Engineer: A tryptophan sits where a helix meets a strand in this site on holo-[acyl-carrier-protein] synthase from Agaricomycetes. The target sequence is: MLPLLMMRHRRIPRAKWKDCSNNQGKHWIEQSEEDIPPEKFNHSMIGYHLAISNSLCGMAMTQGERQKVTNIGLGIVQYTVEPRAQFIRSFTLSAHVAAQLTALELRSLENQSEGVMLRRLSILLALKDSYIRAIGQPIGFDYARLEFDVSSSQASGDGTPLTGWEFRVFTANLGVARGAQLVQEQYECVCAFYRGPSGETKFVWHQTPRELESWVQFINIDQMIKVIPKLTA

The starting minibinder, our first reference, is: GRRSRFAADPDDDDVFALVIPHAESREELLELFDRIRERNPGDIREAFFELRDAKQDPDASDEERARALLDLLAALGLIDADQ

Co-folded model of the target and the binder:
């Protein structure tokens, strides 16, 4: 019964689409090549990346040709990292964190309040995660090969500008129920994607909620489960 | 609201993201992740844009917006499609 209802809802039978992957674990969707003009096929693929971080599942998607759809990623970094605020400075300057950052990036954290240090670190790590996940290099990639100069909105990999890349940075703020308590969780999120072979690296920094709604939807499942019966009443 | 899946500038209009809080445990979050991973991303994309269009259309009714949201939840595999 349920599977038939699911099939009736879906507009495209499974036999008409194909989930593709490469040896780097990147996934994209192709529709059947039957009777699809080559020009339309090359721009009809759908790239996607799923990410998980603590209390948050994220999905980023794009449509286009192979090089675009295999180069989309989502980085999600929680602000509140253990150890908490009393250890932020020592954690931020630890050998483990220092190994992941360039000298320029480390300098951007120096002589800042602990809150600013934590936010800047979270953004830097989310930027690096988003790019690494976008190119399909999740294991063993040396984070220090990437340099993000946030103050000048520039990015490079192995000393070469990330030409044709775009990074969209936004926050997610959640109230998460933990027993009788409501715990506040904050995340820096970055969607990294490749637009094509030309153009300077582009950054879209924290947009207003209205601007963000044009391309990001926040879905609170616990809240939606409570509201669904009311939508029919 | 009606939208085009092939917007005039695919470089700027084709990128979108979903942020889905919550589960009380990592196991529940991983189950959510696995459910979404088994869905057709094309169906999710279409439902996303229908919801965005309904939210942005000042003439859309509350019922139209609610239906678009339910369609997205169904595309994500989070509810049954038999509303």
């Amino acid at each position: 019964m349920l599977p038939l209802l699911m099939m009736r809802h879906r507009r495209i039978p499974r036999a008409k689409w194909k989930d593709c992957s490469n040896n780097q674990g990147k996934h994209w969707i192709e529709q059947s090549e039957e009777d699809i003009p080559p020009e339309k096929f090359n721009h009809s693929m759908i790239g996607y990346h799923l990410a998980i971080s603590n209390s948050l599942c994220g999905m980023a998607m794009t449509q286009g040709e192979r090089q675009k759809v295999t180069n989309i990623g989502l980085g999600i970094v929680q602000y509140t990292v253990e150890p908490r605020a009393q250890f932020i400075r020592s954690f931020t300057l630890s050998a483990h964190v220092a190994a992941q950052l360039t000298a320029l990036e480390l300098r951007s954290l120096e002589n800042q309040s602990e809150g600013v240090m934590l936010r800047r670190l979270s953004i830097l790590l989310a930027l690096k995660d988003s790019y690494i996940r976008a190119i399909g290099q999740p294991i063993g990639f040396d984070y220090a090969r990437l340099e993000f100069d946030v103050s000048s909105s520039q990015a490079s990999g192995d000393g070469t500008p990330l030409t044709g890349w775009e990074f969209r940075v936004f926050t997610a703020n959640l109230g998460v129920a933990r027993g009788a308590q409501l715990v506040q969780e904050q995340y820096e999120c970055v969607c990294a994607f490749y637009r094509g072979p030309s153009g300077e690296t582009k950054f879209v920094w924290h947009q207003t909620p209205r601007e963000l709604e044009s391309w990001v939807q926040f879905i609170n499942i616990d809240q939606m489960i409570k509201v669904i019966p009311k939508l029919t009443a | 609201g009606r939208r085009s899946r092939f917007a005039a500038d695919p470089d700027d209009d084709d990128v979108f993201a979903l942020v889905i809080p919550h589960a009380e445990s990592r196991e529940e979050l991983l189950e959510l992740f696995d459910r979404i991973r088994e869905r057709n991303p094309g169906d999710i994309r279409e439902a996303f844009f229908e919801l965005r269009d309904a939210k942005q259309d000042p003439d859309a009714s509350d019922e139209e917006r609610a239906r678009a949201l339910l369609d997205l939840l169904a595309a994500l595999g989070l509810i049954d499609a038999d509303q």

Analyst: That is the target's Trp215. Every structure and binding effect here is a computer prediction, not a measurement.

Engineer: The first step edits the binder's strand, phenylalanine 16 to valine. Phe16 rests on target Met61 and Trp215.

Analyst: Predicted binding is much stronger, and this becomes the reference. Val16 keeps both contacts and the backbone hydrogen bond to Met61. Its compact, branched side chain probably suits a strand better.

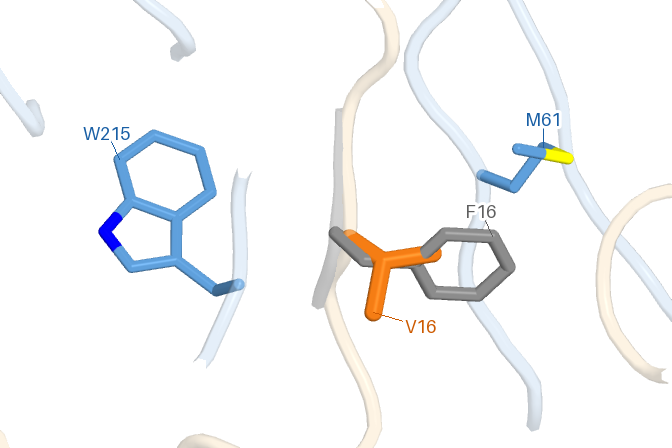
Phenylalanine 16 to valine by target Met61 and Trp215, with the old side chain gray, the new orange and the target blue. The close-ups each come from a single predicted structure, whose polar contacts are dashed; the text counts only contacts that most of the models share.

Engineer: What about isoleucine 44 to arginine, arginine 52 to isoleucine and leucine 73 to phenylalanine? These helix residues touch target Met59 and Met61, Ser214, and Met224, respectively.

Analyst: The variant scores far below the reference. It has no reliable pose, so no edit can be singled out.

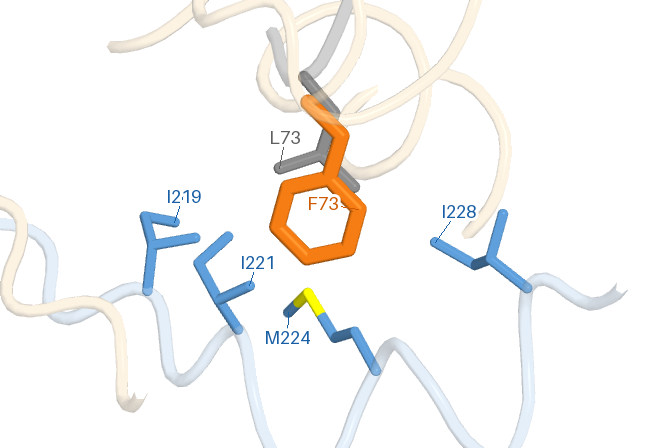
Leucine 73 to phenylalanine, overlaid on the earlier pose, near target Met224.

Engineer: And aspartate 12 to glutamate, leucine 29 to valine and asparagine 40 to isoleucine? Asp12 has no steady partner, Leu29 touches target Ile52 and Ser55, and Asn40 touches target Trp17.

Analyst: Predicted binding is weaker. Glu12 stays free, Ile40 keeps Trp17, Val29 trades Ser55 for Cys57, and binder Val16 loses Trp215. Looser packing may be responsible.

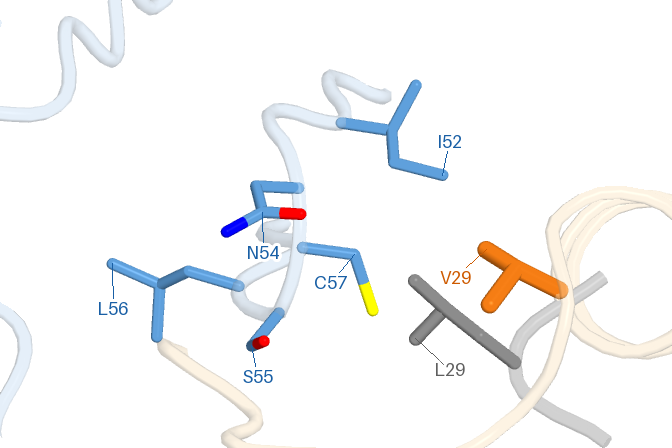
Leucine 29 to valine near target Ile52, Ser55 and Cys57.

Engineer: Asparagine 40 to lysine alone, in the loop against target Trp17?

Analyst: It is predicted to destabilize the complex greatly. Lys40 only grazes target Trp17 and Arg14, while binder Val16 and Leu51 lose packing. Repulsion from Arg14 may contribute in this pose.

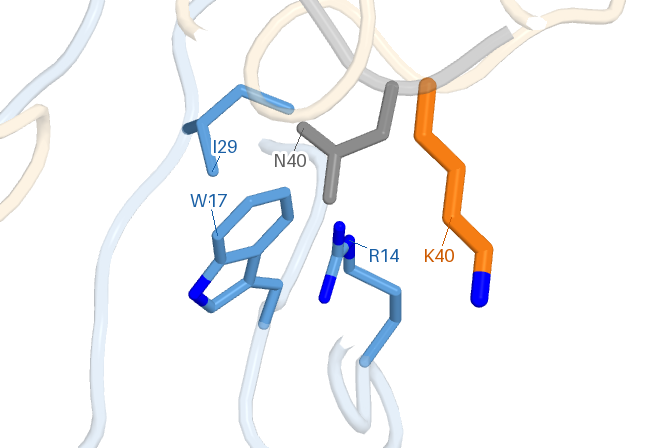
Asparagine 40 to lysine near target Arg14 and Trp17.

Engineer: Take valine 15 to threonine, leucine 18 to methionine and arginine 45 to leucine. Val15 touches target Phe193, Leu18 touches Met61, and Arg45 touches Met61 and hydrogen-bonds to Gln63.

Analyst: That scores level with the reference, which stays. Thr15 hydrogen-bonds to target Thr62, Met18 lies on Met59 and Ile219, and Leu45 gives up the Gln63 bond. Gains and losses may cancel.

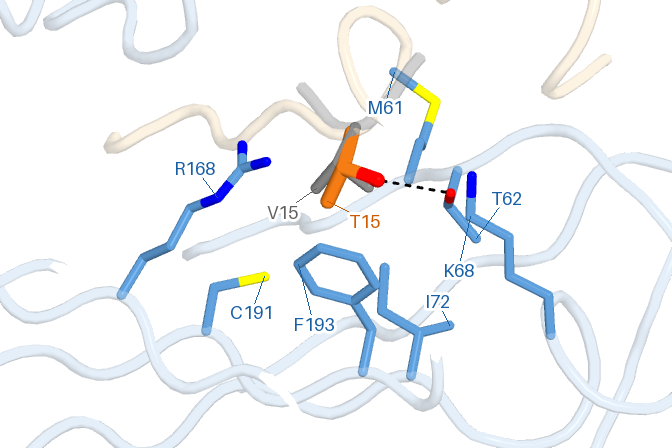
Valine 15 to threonine near target Thr62, Arg168 and Phe193.

Engineer: Leucine 18 to glutamine? The leucine lies on target Met61 and pairs its backbone with Met59.

Analyst: Predicted binding is far weaker. Gln18 keeps the pairing but leaves Met61 for Ile219. A polar amide probably suits this greasy surface less than leucine or methionine.

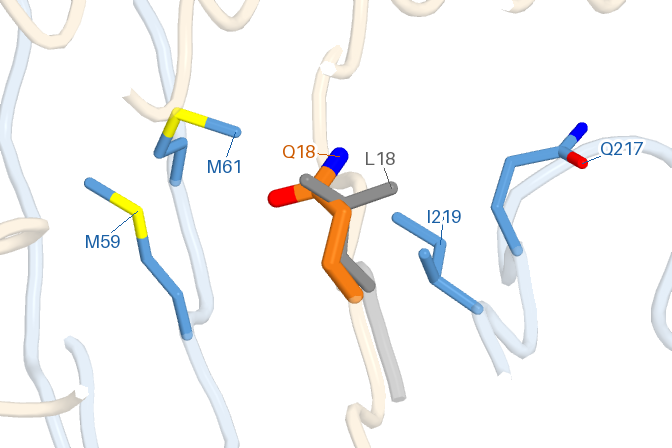
Leucine 18 to glutamine near target Met59, Met61 and Ile219.

Engineer: Now leucine 18 to valine, proline 21 to isoleucine and glycine 42 to phenylalanine. Leu18 touches target Met61, Pro21 touches Leu56, Leu174 and Asn220, and Gly42 brushes Ile46.

Analyst: Together they are predicted to stabilize the complex, giving a new reference. The pose shifts, with the binder strand sliding by one residue. Val18 now faces target Ala60, Leu74, Cys191 and Trp215. Ile21 pairs with Cys57 and touches Ile219, while Phe42 covers Trp17 and Ile46. Replacing proline frees a backbone NH, which may help pairing, but no edit can claim the gain alone.

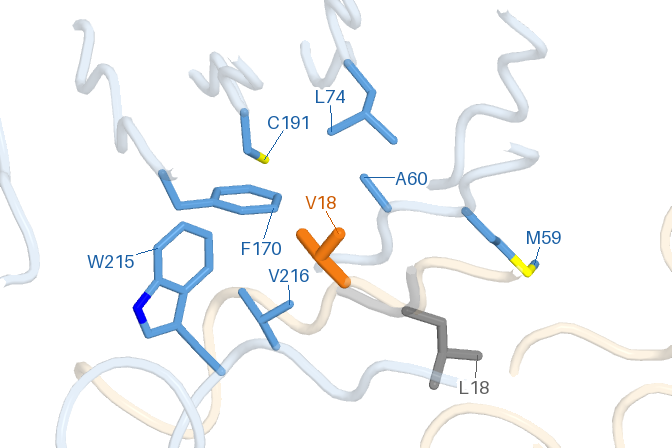
Leucine 18 to valine among target Ala60, Leu74, Cys191 and Trp215.

Engineer: Arginine 2 to methionine, arginine 3 to valine and proline 41 to glutamate? Neither arginine has a steady partner, while Pro41 sits on target Ile29, Tyr48 and Met59.

Analyst: This scores below the reference. Met2 and Val3 remain free, and Glu41 keeps proline's neighbours. A charge in that hydrophobic patch is a plausible cause, though it is not isolated.

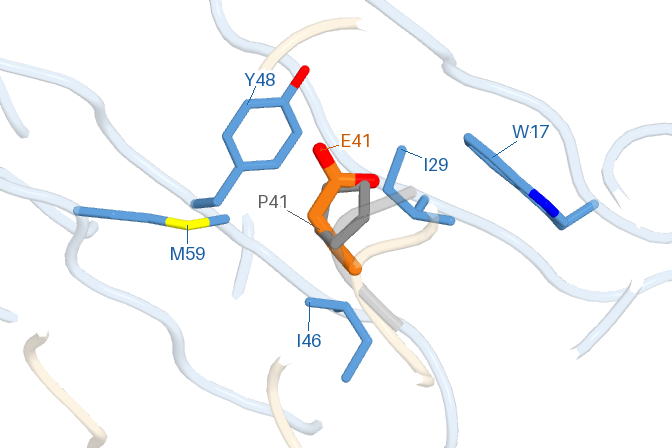
Proline 41 to glutamate near target Ile29, Tyr48 and Met59.

Engineer: How does valine 19 to isoleucine fare? Val19 pairs with target Met59 and touches Ile219.

Analyst: Predicted binding is about the same, so Val19 stays. Ile19 also reaches Met61, but either branched side chain seems sufficient.

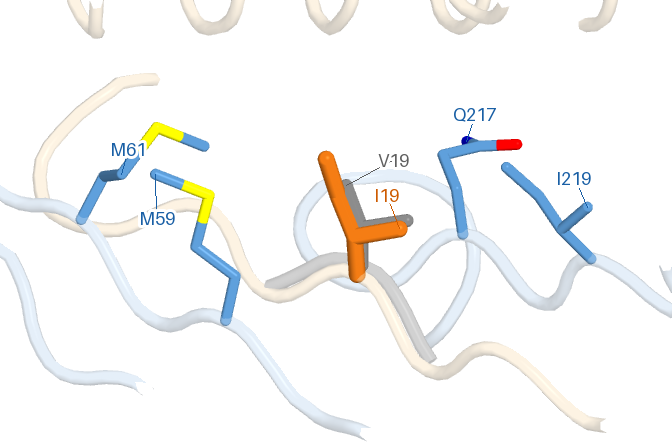
Valine 19 to isoleucine near target Met59, Met61 and Ile219.

Engineer: Alanine 23 to serine, where the binder backbone hydrogen-bonds to target Ser55?

Analyst: It scores alongside the reference and is dropped. Ser23 keeps that bond, which needs no particular side chain.

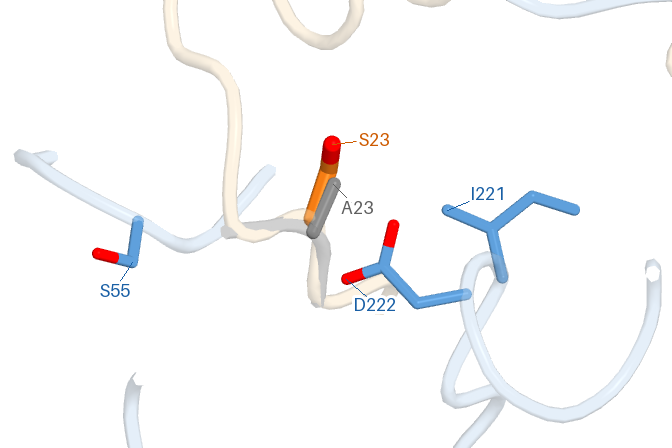
Alanine 23 to serine beside target Ser55.

Engineer: Suppose alanine 23 to serine comes with histidine 22 to serine and asparagine 40 to lysine. Ala23 pairs with target Ser55, His22 touches Leu56, Leu174 and Asn220, and Asn40 now only grazes Trp17.

Analyst: Predicted stability is similar, and the reference holds. Ser22 loses Leu56 and Asn220 but keeps backbone bonds to target Ile219 and Ile221, and Ser23 touches Ile221. Lys40 has no steady contact, so the shifted pose may explain why it is now tolerated.

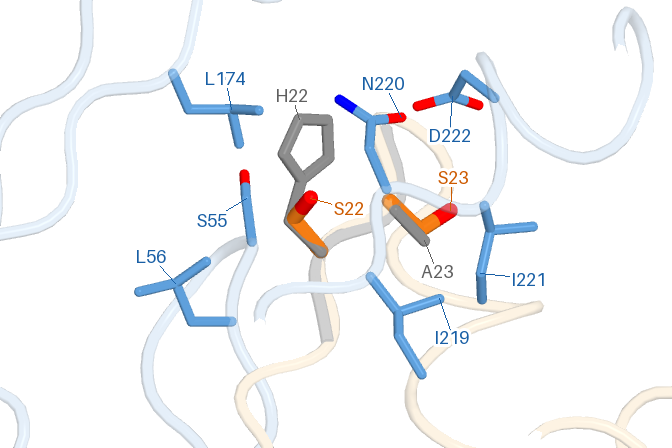
Histidine 22 to serine and alanine 23 to serine near target Ser55, Leu174 and Asn220.

Engineer: Glutamine 56 to leucine? Gln56 hydrogen-bonds with target Arg210.

Analyst: Predicted binding barely changes, so Gln56 stays. Leu56 keeps its backbone bond to Arg210 and adds packing on target Ser214, perhaps offsetting the lost side-chain bond.

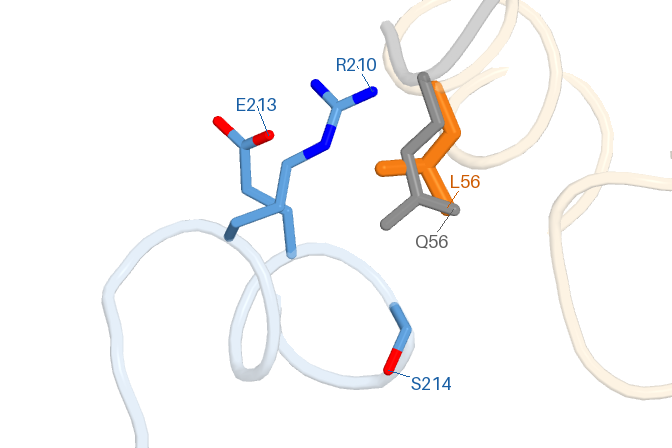
Glutamine 56 to leucine near target Arg210 and Ser214.

Engineer: Consider arginine 2 to lysine, phenylalanine 6 to tyrosine and leucine 70 to phenylalanine. Only Leu70 has a steady partner, target Leu231.

Analyst: The set scores about even and is not kept. Lys2 stays free, Tyr6 reaches target Ile36, and Phe70 retains Leu231. These peripheral contacts seem to matter little.

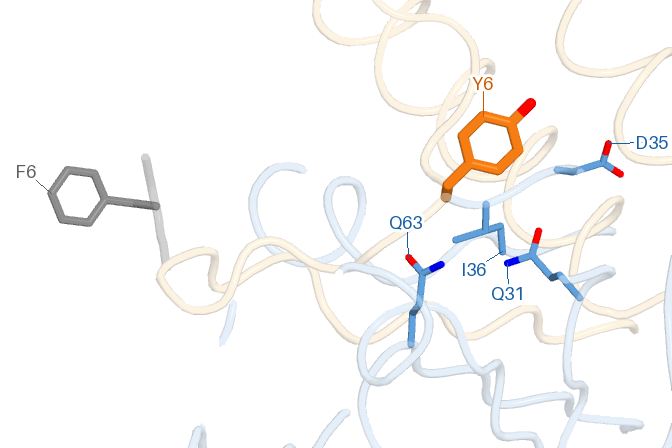
Phenylalanine 6 to tyrosine near target Ile36, with the old binder overlaid on the new pose.

Engineer: And phenylalanine 6 to isoleucine, at that same unattached position?

Analyst: Predicted binding is comparable, leaving the reference in place. Ile6 touches target Ile36 and bonds through its backbone to Gln63, while binder Phe42 loses Trp17, possibly an even trade.

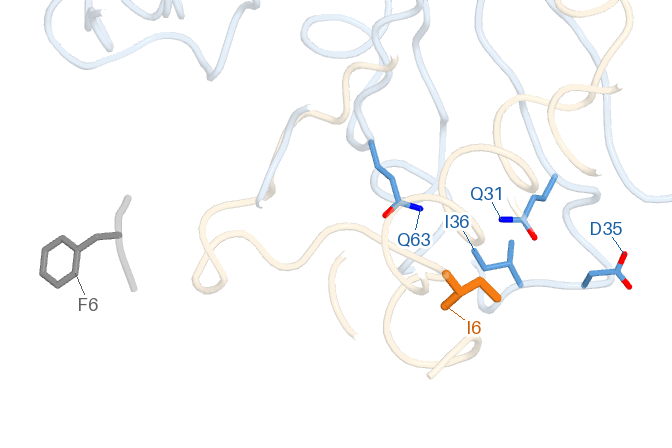
Phenylalanine 6 to isoleucine near target Ile36 and Gln63, with the old binder overlaid on the new pose.

Engineer: Phenylalanine 33 to methionine? The ring covers target Leu50, Ala51, Ile52 and Cys57.

Analyst: It scores on a par, so Phe33 remains. Met33 keeps all but Ala51, suggesting the ring is dispensable.

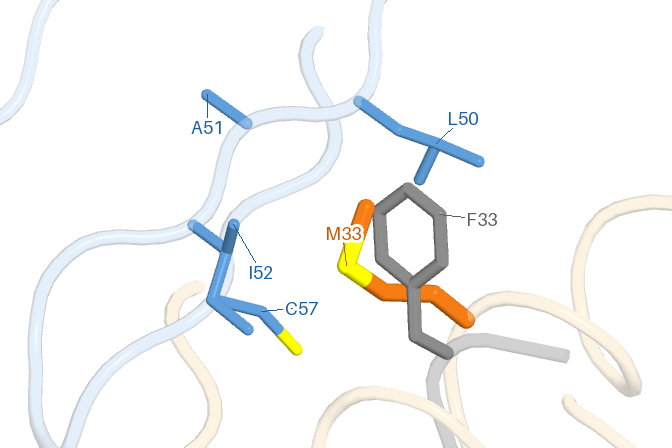
Phenylalanine 33 to methionine near target Leu50, Ala51, Ile52 and Cys57.

Engineer: What of leucine 32 to isoleucine, phenylalanine 33 to alanine and asparagine 40 to lysine? Leu32 touches target Ile221, Phe33 covers that same patch, and Asn40 brushes Trp17.

Analyst: Predicted stability hardly moves, and the reference stands. Ile32 keeps Ile221, Ala33 scarcely reaches the patch, and Lys40 grazes target Arg14. The contacts don't explain why losing so much packing is tolerated.

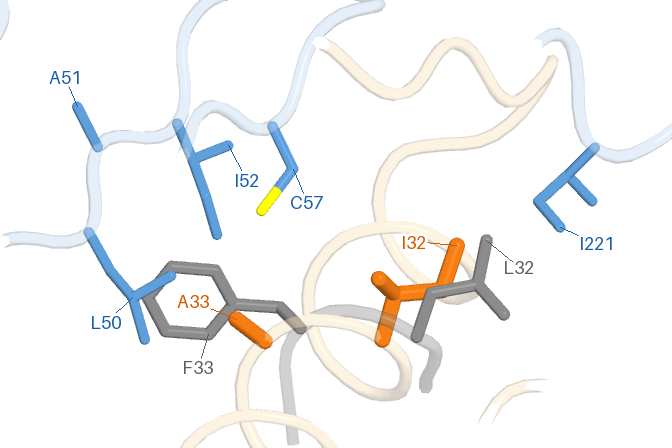
Phenylalanine 33 to alanine and leucine 32 to isoleucine near target Leu50, Ile52 and Ile221.

Engineer: Then arginine 3 to leucine, isoleucine 21 to leucine and phenylalanine 33 to aspartate? Arg3 is free, Ile21 pairs with target Cys57 and touches Ile219, and Phe33 spans Leu50 to Ile52 and Cys57.

Analyst: This scores about the same and is set aside. Leu3 is free, Leu21 keeps its contacts and adds target Ile221, and Asp33 touches only Ile52. The paired strand may be what holds the interface together.

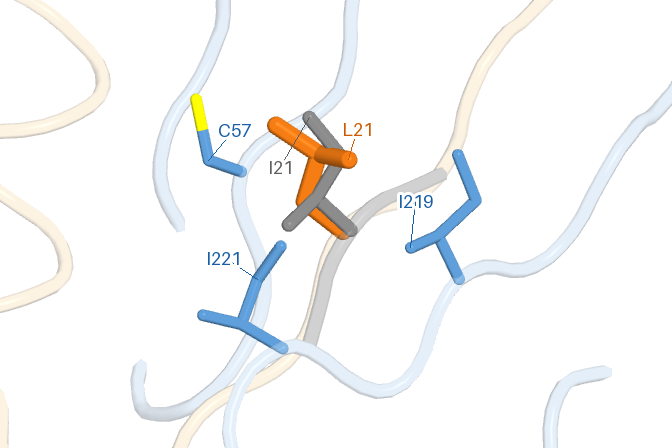
Isoleucine 21 to leucine near target Cys57, Ile219 and Ile221.

Engineer: Which design is best overall?

Analyst: The one carrying phenylalanine 16 to valine, leucine 18 to valine, proline 21 to isoleucine and glycine 42 to phenylalanine. It scores far above the start, with a confidently predicted interface: GRRSRFAADPDDDDVVAVVIIHAESREELLELFDRIRERNPFDIREAFFELRDAKQDPDASDEERARALLDLLAALGLIDADQ

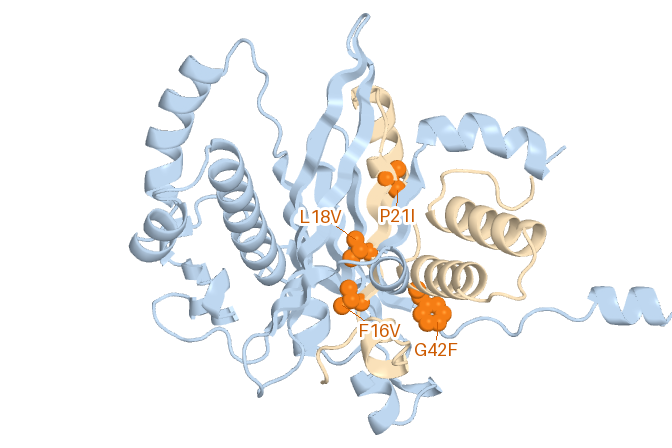
The final complex, with the target pale blue, the binder pale orange and changed side chains as orange spheres.

Engineer: So what does this target want?

Analyst: The predictions favor a binder strand whose backbone pairs with target Cys57, Met59 and Met61 on one side and Trp215, Gln217 and Ile219 on the other. They favor branched hydrophobic side chains along it: Val16 and Val18 by Trp215, valine or isoleucine at 19, Ile20 against Phe170, and isoleucine or leucine at 21. Around the strand, the best design places binder Pro41, Phe42, Ile44 and Phe48 on hydrophobic target surfaces. Binder positions 6, 23, 33 and 56 look tolerant.

The predictions disfavor glutamine at 18 and lysine at 40, both in the earlier pose. Less certainly, since these edits come in groups, they argue against charge at 41 or 44 and against shortening Leu29. Extra contacts alone do not reliably strengthen predicted binding.